Target, a bacterial metalloregulator of the ArsR/SmtB transcription factor family: MENVLKLMKALSDETKLRIMFLLLEEELCVCELESVLGMEQSRISHALRVLRESGLISERRQAKWMFYKAADLPLALKAYLTEEAETDPRSKGDRIAASELLSSDKPRSKRCPLRDKD

Starting design, a 72-residue minibinder: SELEELEQEIEELEEQMRQYEREFQEFIRAWQRRYGRRAAGFLRELRRQFRREKRADQRKLRALRRRARAAQ

Computed backbone of the complex, before any changes:
Amino acid sequence: MENVLKLMKALSDETKLRIMFLLLEEELCVCELESVLGMEQSRISHALRVLRESGLISERRQAKWMFYKAADLPLALKAYLTEEAETDPRSKGDRIAASELLSSDKPRSKRCPLRDKD
Amino acid sequence: SELEELEQEIEELEEQMRQYEREFQEFIRAWQRRYGRRAAGFLRELRRQFRREKRADQRKLRALRRRARAAQ
């Protein structure tokens, strides 16, 4: 009974939902999520850990960087989250900010402190 | 004593399972109200998973009760 409730609580948390909606569309690192959401890195890192442990996101290592994206979700869950992401006004704002960040002149490495630790 | 510890653990698990059932039903009700039929497939999947986990917790509870009887 506990694992389903963890999933339900994660999807009821505003911060985790905003992260989830971004990761449905983009593969992002912690610093990019921090930049888009305007939250402390520790808060973002904790949310990512809970989402990963809930099976909602997956991680990929590329050199010294960790990137996150939505996991391979059950079809009904993915359809639901996709529709919510497209209709939630906050998600629209977050996705615009992410699009602007990723299309910036600045190299992605300057936006992610984890890459600077080479 | 072992019996008293097992009886306490049984009572705590029973109460925890009742609380989880209430929280789950509250969540399902809120999501049905907000999203209606669009959430139907998602909620069906959640109910299936919740029943599976509930059966696992019921097996744990039966094992504790068996140990308590043996400790009498």

The site lay along the target's N-terminal helix and a later helical stretch from Ala76 to Glu84. Binder helix 1 laid Tyr20, Phe24, Phe27 and Trp31 along a largely nonpolar face that included target Val4, Leu5, Met8 and Leu11, while binder Glu23 formed a salt bridge with target Lys9. From binder helix 2, Phe42 rested against target Ala76, Leu77 and Tyr80, and binder Glu53 and Asp57 hydrogen-bonded to the backbone at the target's N-terminus.

All structures and effects on binding here are a model's predictions, presumably reasonable but never measured. Each round added mutations to the working design, meaning the best one found up to that point.

## Round 1: W31Y/F42L/L46F

Following W31Y/F42L/L46F, the complex showed essentially unchanged predicted binding, and the starting design was retained. Binder Trp31 had rested on target Leu11 and Tyr80, whereas tyrosine instead hydrogen-bonded to the backbone of target Met8. Binder Leu42 gave up contact with target Ala76, while Phe46 settled against target Val4, Leu7 and Met8, which leucine had only grazed. Gains and losses may have cancelled.

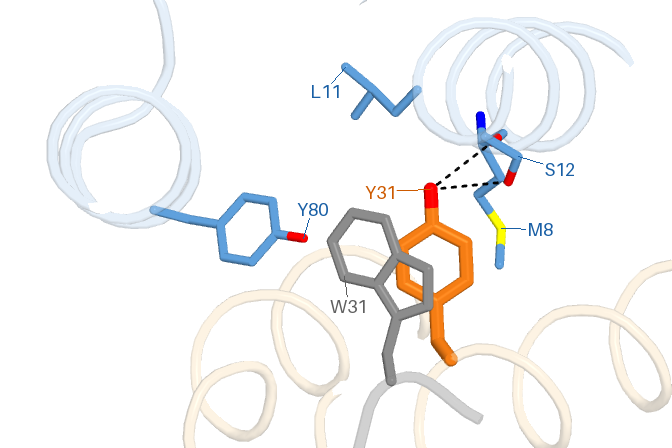
W31Y beside target Met8, Leu11, Ser12 and Tyr80, with the old side chain in gray, the new one in orange and target residues in blue. In every panel, a dashed line is a polar contact in that particular model; only those that persist from model to model count as bonds in the text.

## Round 2: R18P/F27L

R18P/F27L left the design a stronger predicted binder, and both mutations were carried forward. Binder position 18 had no consistent contact with the target before or after. Leu27 lay against target Met8, as phenylalanine had. The smaller side chain may have fitted more comfortably, but the contacts did not explain the gain, and neither mutation was tested alone.

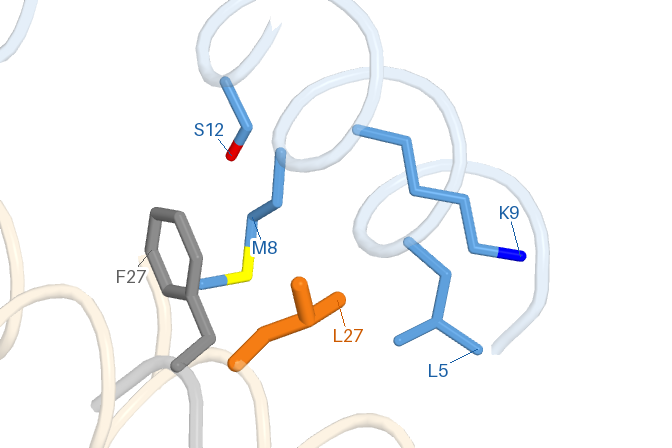
F27L with target Leu5, Met8, Lys9 and Ser12.

## Round 3: E53V

For E53V, predicted binding deteriorated sharply relative to the working design, and the mutation was dropped. Binder Glu53 had hydrogen-bonded to the backbone of target Met1, Asn3 and Val4. A carboxylate suits the start of a helix, where backbone NH groups lack partners. Valine cannot provide such a cap, which probably explains why the variant could not be placed reliably on the target.

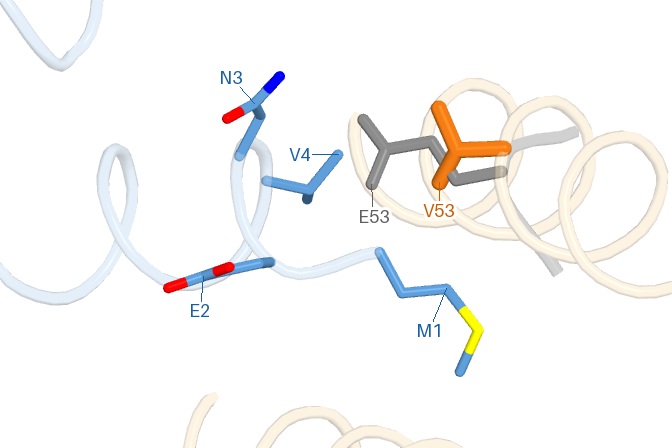
E53V beside target Met1, Glu2, Asn3 and Val4.

## Round 4: E23K/E53Y

Modelling of E23K/E53Y against the target placed it far below the working design, with no dependable binding arrangement. Binder Lys23 put a positive charge where glutamate had paired with target Lys9, and Tyr53 replaced the capping carboxylate with a bulky ring. Either could have been responsible, and neither was kept.

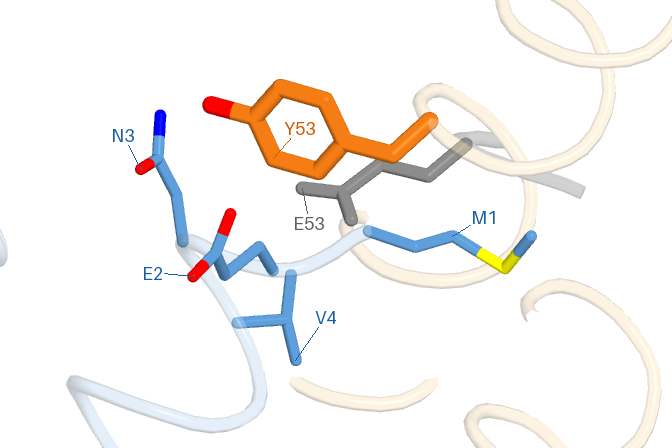
E53Y with target residues Met1 through Val4.

## Round 5: E23M/F24R

With E23M/F24R, computed binding came out much weaker than for the working design, and the pair was discarded. Methionine removed the charge that binder Glu23 had offered target Lys9. Arginine introduced a charge where binder Phe24 had nestled among target Val4, Leu5 and Met8. The complex could not be modelled with confidence, plausibly because both substitutions mismatched their surroundings.

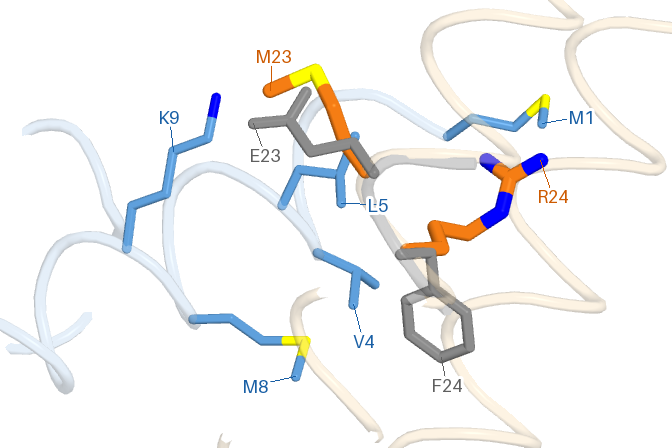
F24R and E23M, overlaid on the earlier design's pose, with target Met1, Val4, Leu5, Met8 and Lys9.

## Round 6: A39F

Following A39F, the modelled complex showed about the same binding, so alanine stayed. Binder Ala39 already touched target Tyr80, and phenylalanine extended that contact to target Glu83. Binder Arg38 also gained a salt bridge to Glu83, and binder Phe42 reached target Leu11. There appeared to be room for a ring, although the added contacts brought no clear benefit.

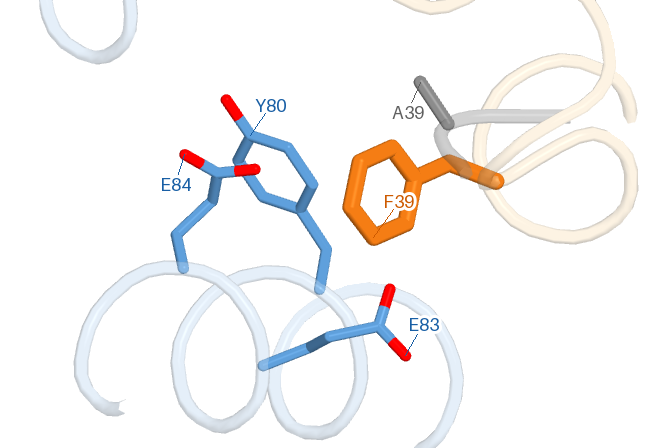
A39F next to target Tyr80, Glu83 and Glu84.

## Round 7: E23K/F24D/F42Y

E23K/F24D/F42Y left the design a far weaker predicted binder and was rejected. No reliable complex emerged. Binder Lys23 would be expected to repel target Lys9, and Asp24 would bring a carboxylate onto the nonpolar face around target Met8. Tyr42 added a hydroxyl to a ring that had lain against target Leu77 and Tyr80, a milder change whose effect could not be separated.

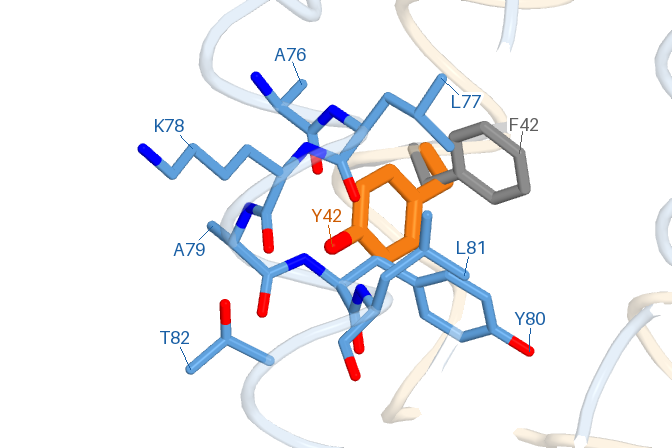
F42Y, overlaid on the earlier design's pose, with target residues Ala76 through Thr82.

## Round 8: E23F/K54E

For E23F/K54E, predicted binding fell steeply, and the working design stood. Binder Phe23 could not preserve the salt bridge to target Lys9. Binder Lys54 had lain alongside target Met1, and glutamate there may have crowded negative charge near the binder's own Glu53 and Asp57. The variant's placement was too uncertain to check either idea.

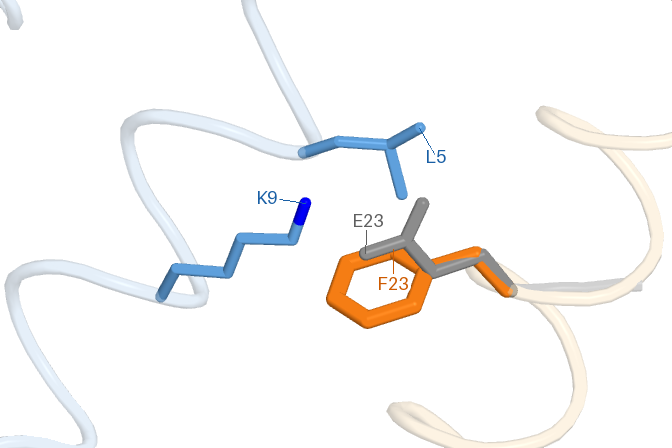
E23F, superimposed on the earlier design's pose, near target Leu5 and Lys9.

## Round 9: M17V/E23F/D57M

The prediction for M17V/E23F/D57M put it far below the working design, without a well-defined complex, and it was set aside. Besides removing the partner of target Lys9, it altered binder residues around target Met1: Met17, which had leaned on it, and Asp57, which had hydrogen-bonded to its backbone. The loss could have arisen in either region.

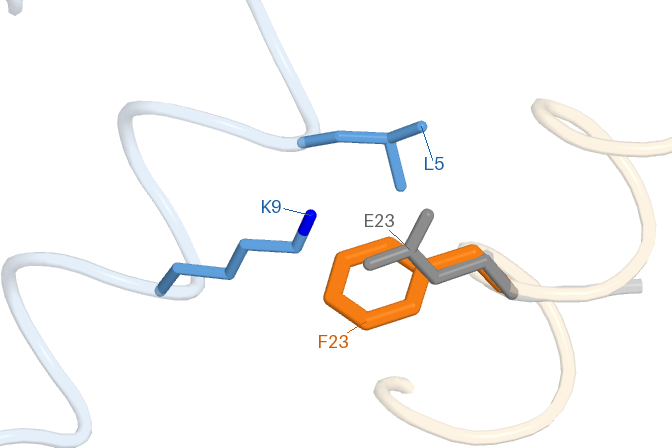
E23F with target Leu5 and Lys9, shown on the earlier design's pose.

## Round 10: L46D

With L46D, predicted binding came out much weaker, and leucine was retained. Binder Leu46 had touched target Met8. Aspartate still lay against Met8 and also met target Val4, while binder Ile28 lost its contact with Met8. The likely cost was stripping water from a carboxylate among nonpolar side chains that offered it no hydrogen bonds in return.

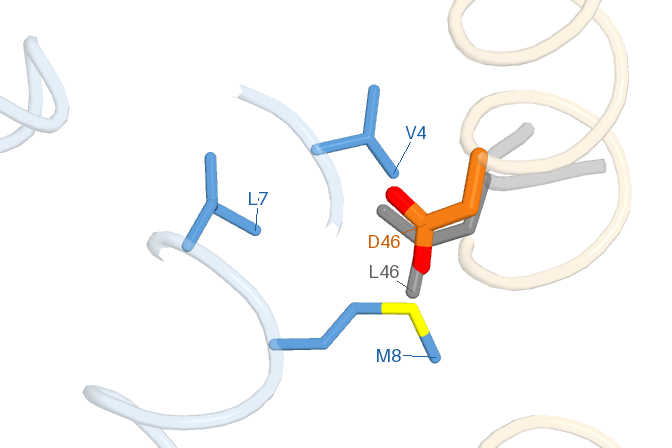
L46D among target Val4, Leu7 and Met8.

## Round 11: E23Y/E45S/E53D

Following E23Y/E45S/E53D, the complex showed severely impaired predicted binding and no trustworthy geometry, so nothing was kept. Binder Tyr23 removed the charge facing target Lys9, and Ser45 replaced a glutamate that only brushed target Ala76. Binder Asp53 retained a carboxylate but, being a methylene shorter, may not have reached the target backbone. The accompanying mutations left that question open.

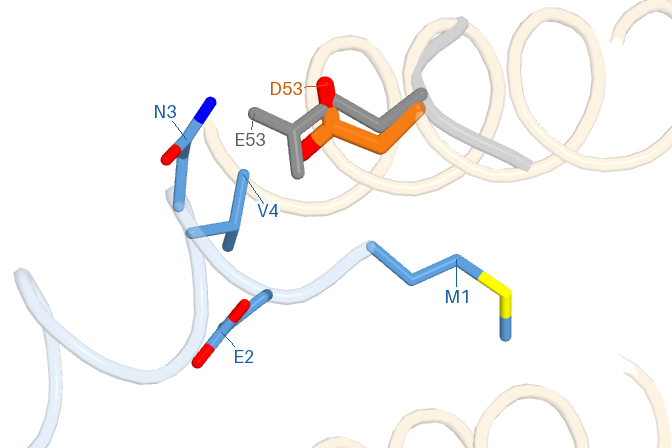
E53D, overlaid on the earlier design's pose, with target Met1 through Val4.

## Round 12: E53L

E53L left the design a much weaker binder in the model and was dropped. Binder Leu53 still touched target Met1 and Val4, but the glutamate's backbone hydrogen bonds were gone, as was the bond from binder Asp57 to target Met1. Together with E53V, this suggested that nonpolar contact could not substitute for capping the target helix.

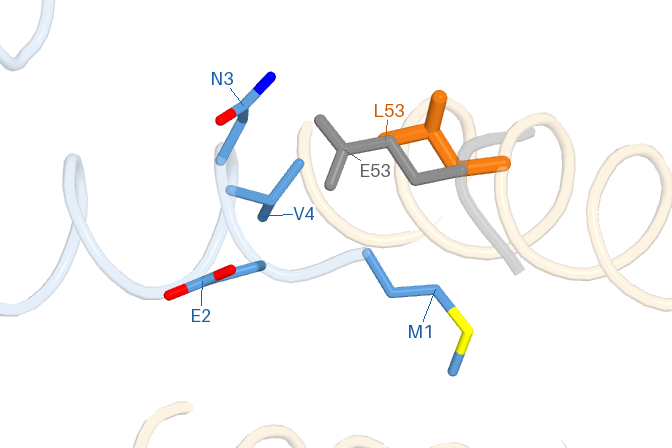
E53L beside target Met1, Glu2, Asn3 and Val4.

## Round 13: E53P/D57Y

For E53P/D57Y, computed binding deteriorated greatly, and the working design was unchanged. The binder lost the carboxylates that had held the target's N-terminal backbone, and it no longer had a convincing position on the target. Proline may also have distorted binder helix 2.

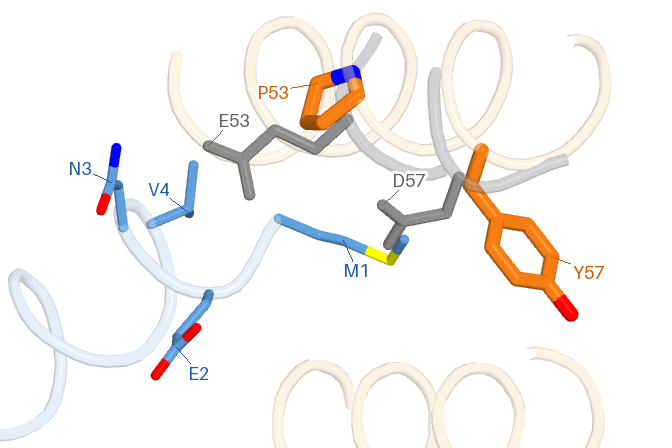
E53P and D57Y with target residues Met1 through Val4.

## Round 14: L27W/R38W

Modelling of L27W/R38W placed it below the working design, and it was not adopted. Binder Trp27 spread beyond target Met8 to Lys9 and Ser12, and binder Phe42 picked up target Leu11. Binder Trp38 rested on target Glu83, replacing arginine's salt bridge to target Glu84. The lost charge pair or the added bulk may have outweighed the wider contact.

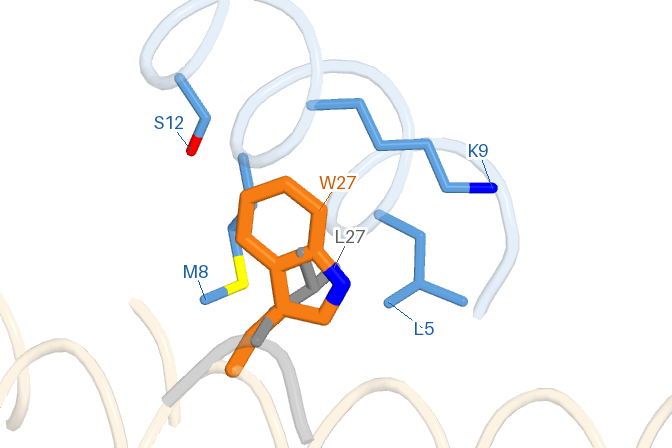
L27W alongside target Leu5, Met8, Lys9 and Ser12.

## Round 15: E23L/L27I/R38E

With E23L/L27I/R38E, predicted binding came out far weaker, with no reliable docking, and the set was discarded. Binder Leu23 could not pair with target Lys9, and Glu38 put an acid where arginine had paired with target Glu84. These charge changes seemed likelier causes than isoleucine beside target Met8, though none was isolated.

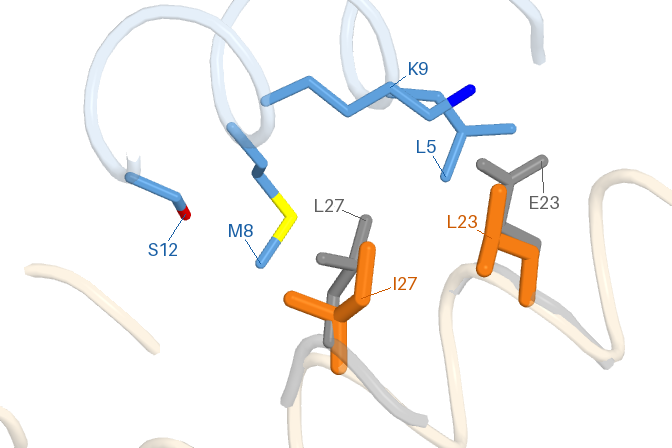
E23L and L27I, overlaid on the earlier design's pose, with target Leu5, Met8, Lys9 and Ser12.

## Round 16: I28L

Following I28L, the complex showed little change in predicted binding, and isoleucine stayed. Binder Ile28 had sat against target Met8, which leucine only skimmed. That contact was probably a minor one, since binder Phe24, Leu27 and Leu46 also covered Met8.

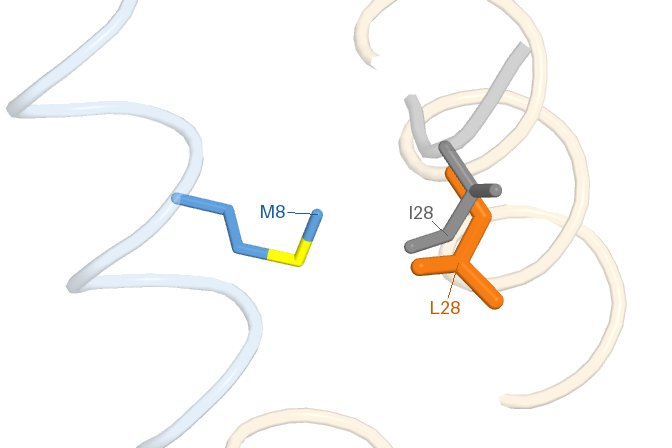
I28L next to target Met8.

## Round 17: E45W

E45W left the design a much stronger predicted binder and entered the working design. Binder Glu45 had scarcely reached target Ala76, whereas tryptophan lay across target Leu7, Pro74, Ala76 and Leu77. The broad indole ring probably helped by covering a nonpolar patch where the two parts of the site met. The gain came despite binder Tyr35 losing contact with target Tyr80.

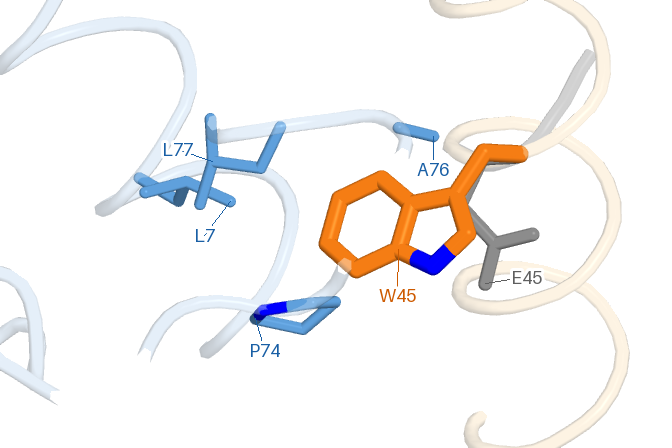
E45W with target Leu7, Pro74, Ala76 and Leu77.

## Round 18: Q25D/Y35A/F42L

For Q25D/Y35A/F42L, predicted binding improved relative to the working design, and all three were carried forward. Binder position 25 stayed clear of the interface. Binder Tyr35 had touched target Glu84, whereas Ala35 met target Tyr80, as binder Ala39 now did too. Binder Leu42 kept the contacts with target Leu77 and Tyr80, although Trp45 lost Leu77. Smaller side chains may have let the binder settle around Tyr80, but no single mutation could be credited.

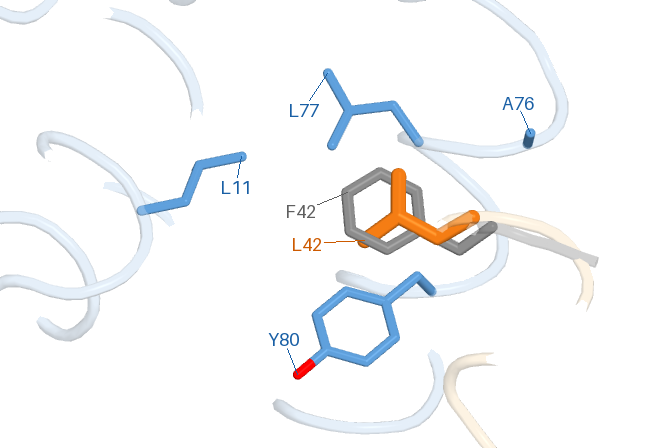
F42L among target Leu11, Ala76, Leu77 and Tyr80.

## Round 19: L27D/D57E

With L27D/D57E, predicted binding came out about equal to that of the working design, which was retained. Binder Asp27 kept leucine's contact with target Met8 but not with Lys9. Binder Glu57 hydrogen-bonded to the backbone of target Met1, just as aspartate had. Position 27 may have tolerated a charge better than position 46 because it was more open to water.

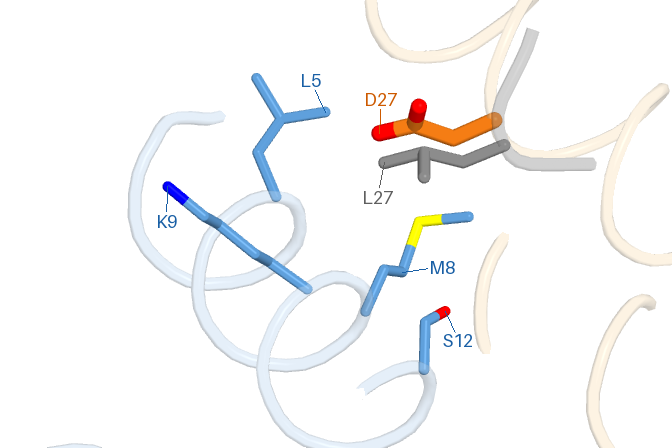
L27D beside target Leu5, Met8, Lys9 and Ser12.

## The resulting design

The best design overall came from round 18: SELEELEQEIEELEEQMPQYEREFDELIRAWQRRAGRRAAGLLRWLRRQFRREKRADQRKLRALRRRARAAQ

It carried R18P/Q25D/F27L/Y35A/F42L/E45W, had a confidently modelled interface, and was predicted to bind far better than the starting design.

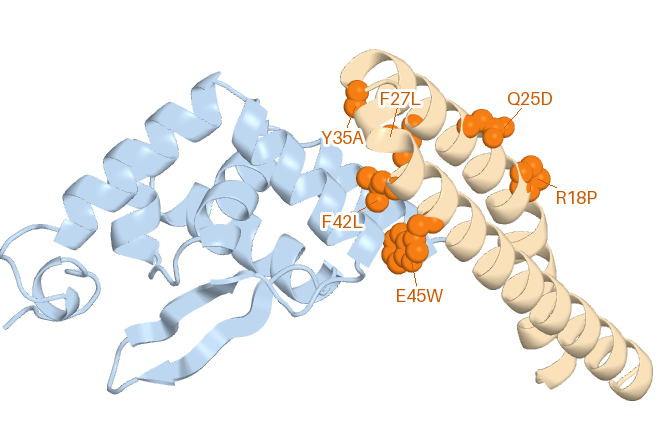
The whole final complex, with the target in pale blue, the binder in pale orange and side chains that differ from the start as orange spheres.

At the target's N-terminus, the predictions favored glutamate at binder position 53 to cap the helix, supported by aspartate or glutamate at 57. They also favored keeping binder Glu23 opposite target Lys9 and binder Arg38 near target Glu84. Every variant that changed either fared worse, although each also carried other mutations.

Around target Val4, Leu5 and Met8, the predictions favored nonpolar binder residues such as Phe24 and Leu46, with more latitude at 27 and 28. Around target Tyr80, the preferred combination was binder Trp31 with the compact Ala35, Ala39 and Leu42. The clearest single gain came from tryptophan at binder position 45, against target Leu7, Pro74 and Ala76.

The changes to avoid, by these predictions, were removing the helix cap, breaking the salt bridges and placing charge at binder position 46 or, less certainly, 24. Larger rings at binder positions 27, 38, 39 and 46 brought no gain in the variants tried. Added bulk was favored where it reached nonpolar target surface that the binder had left largely uncovered.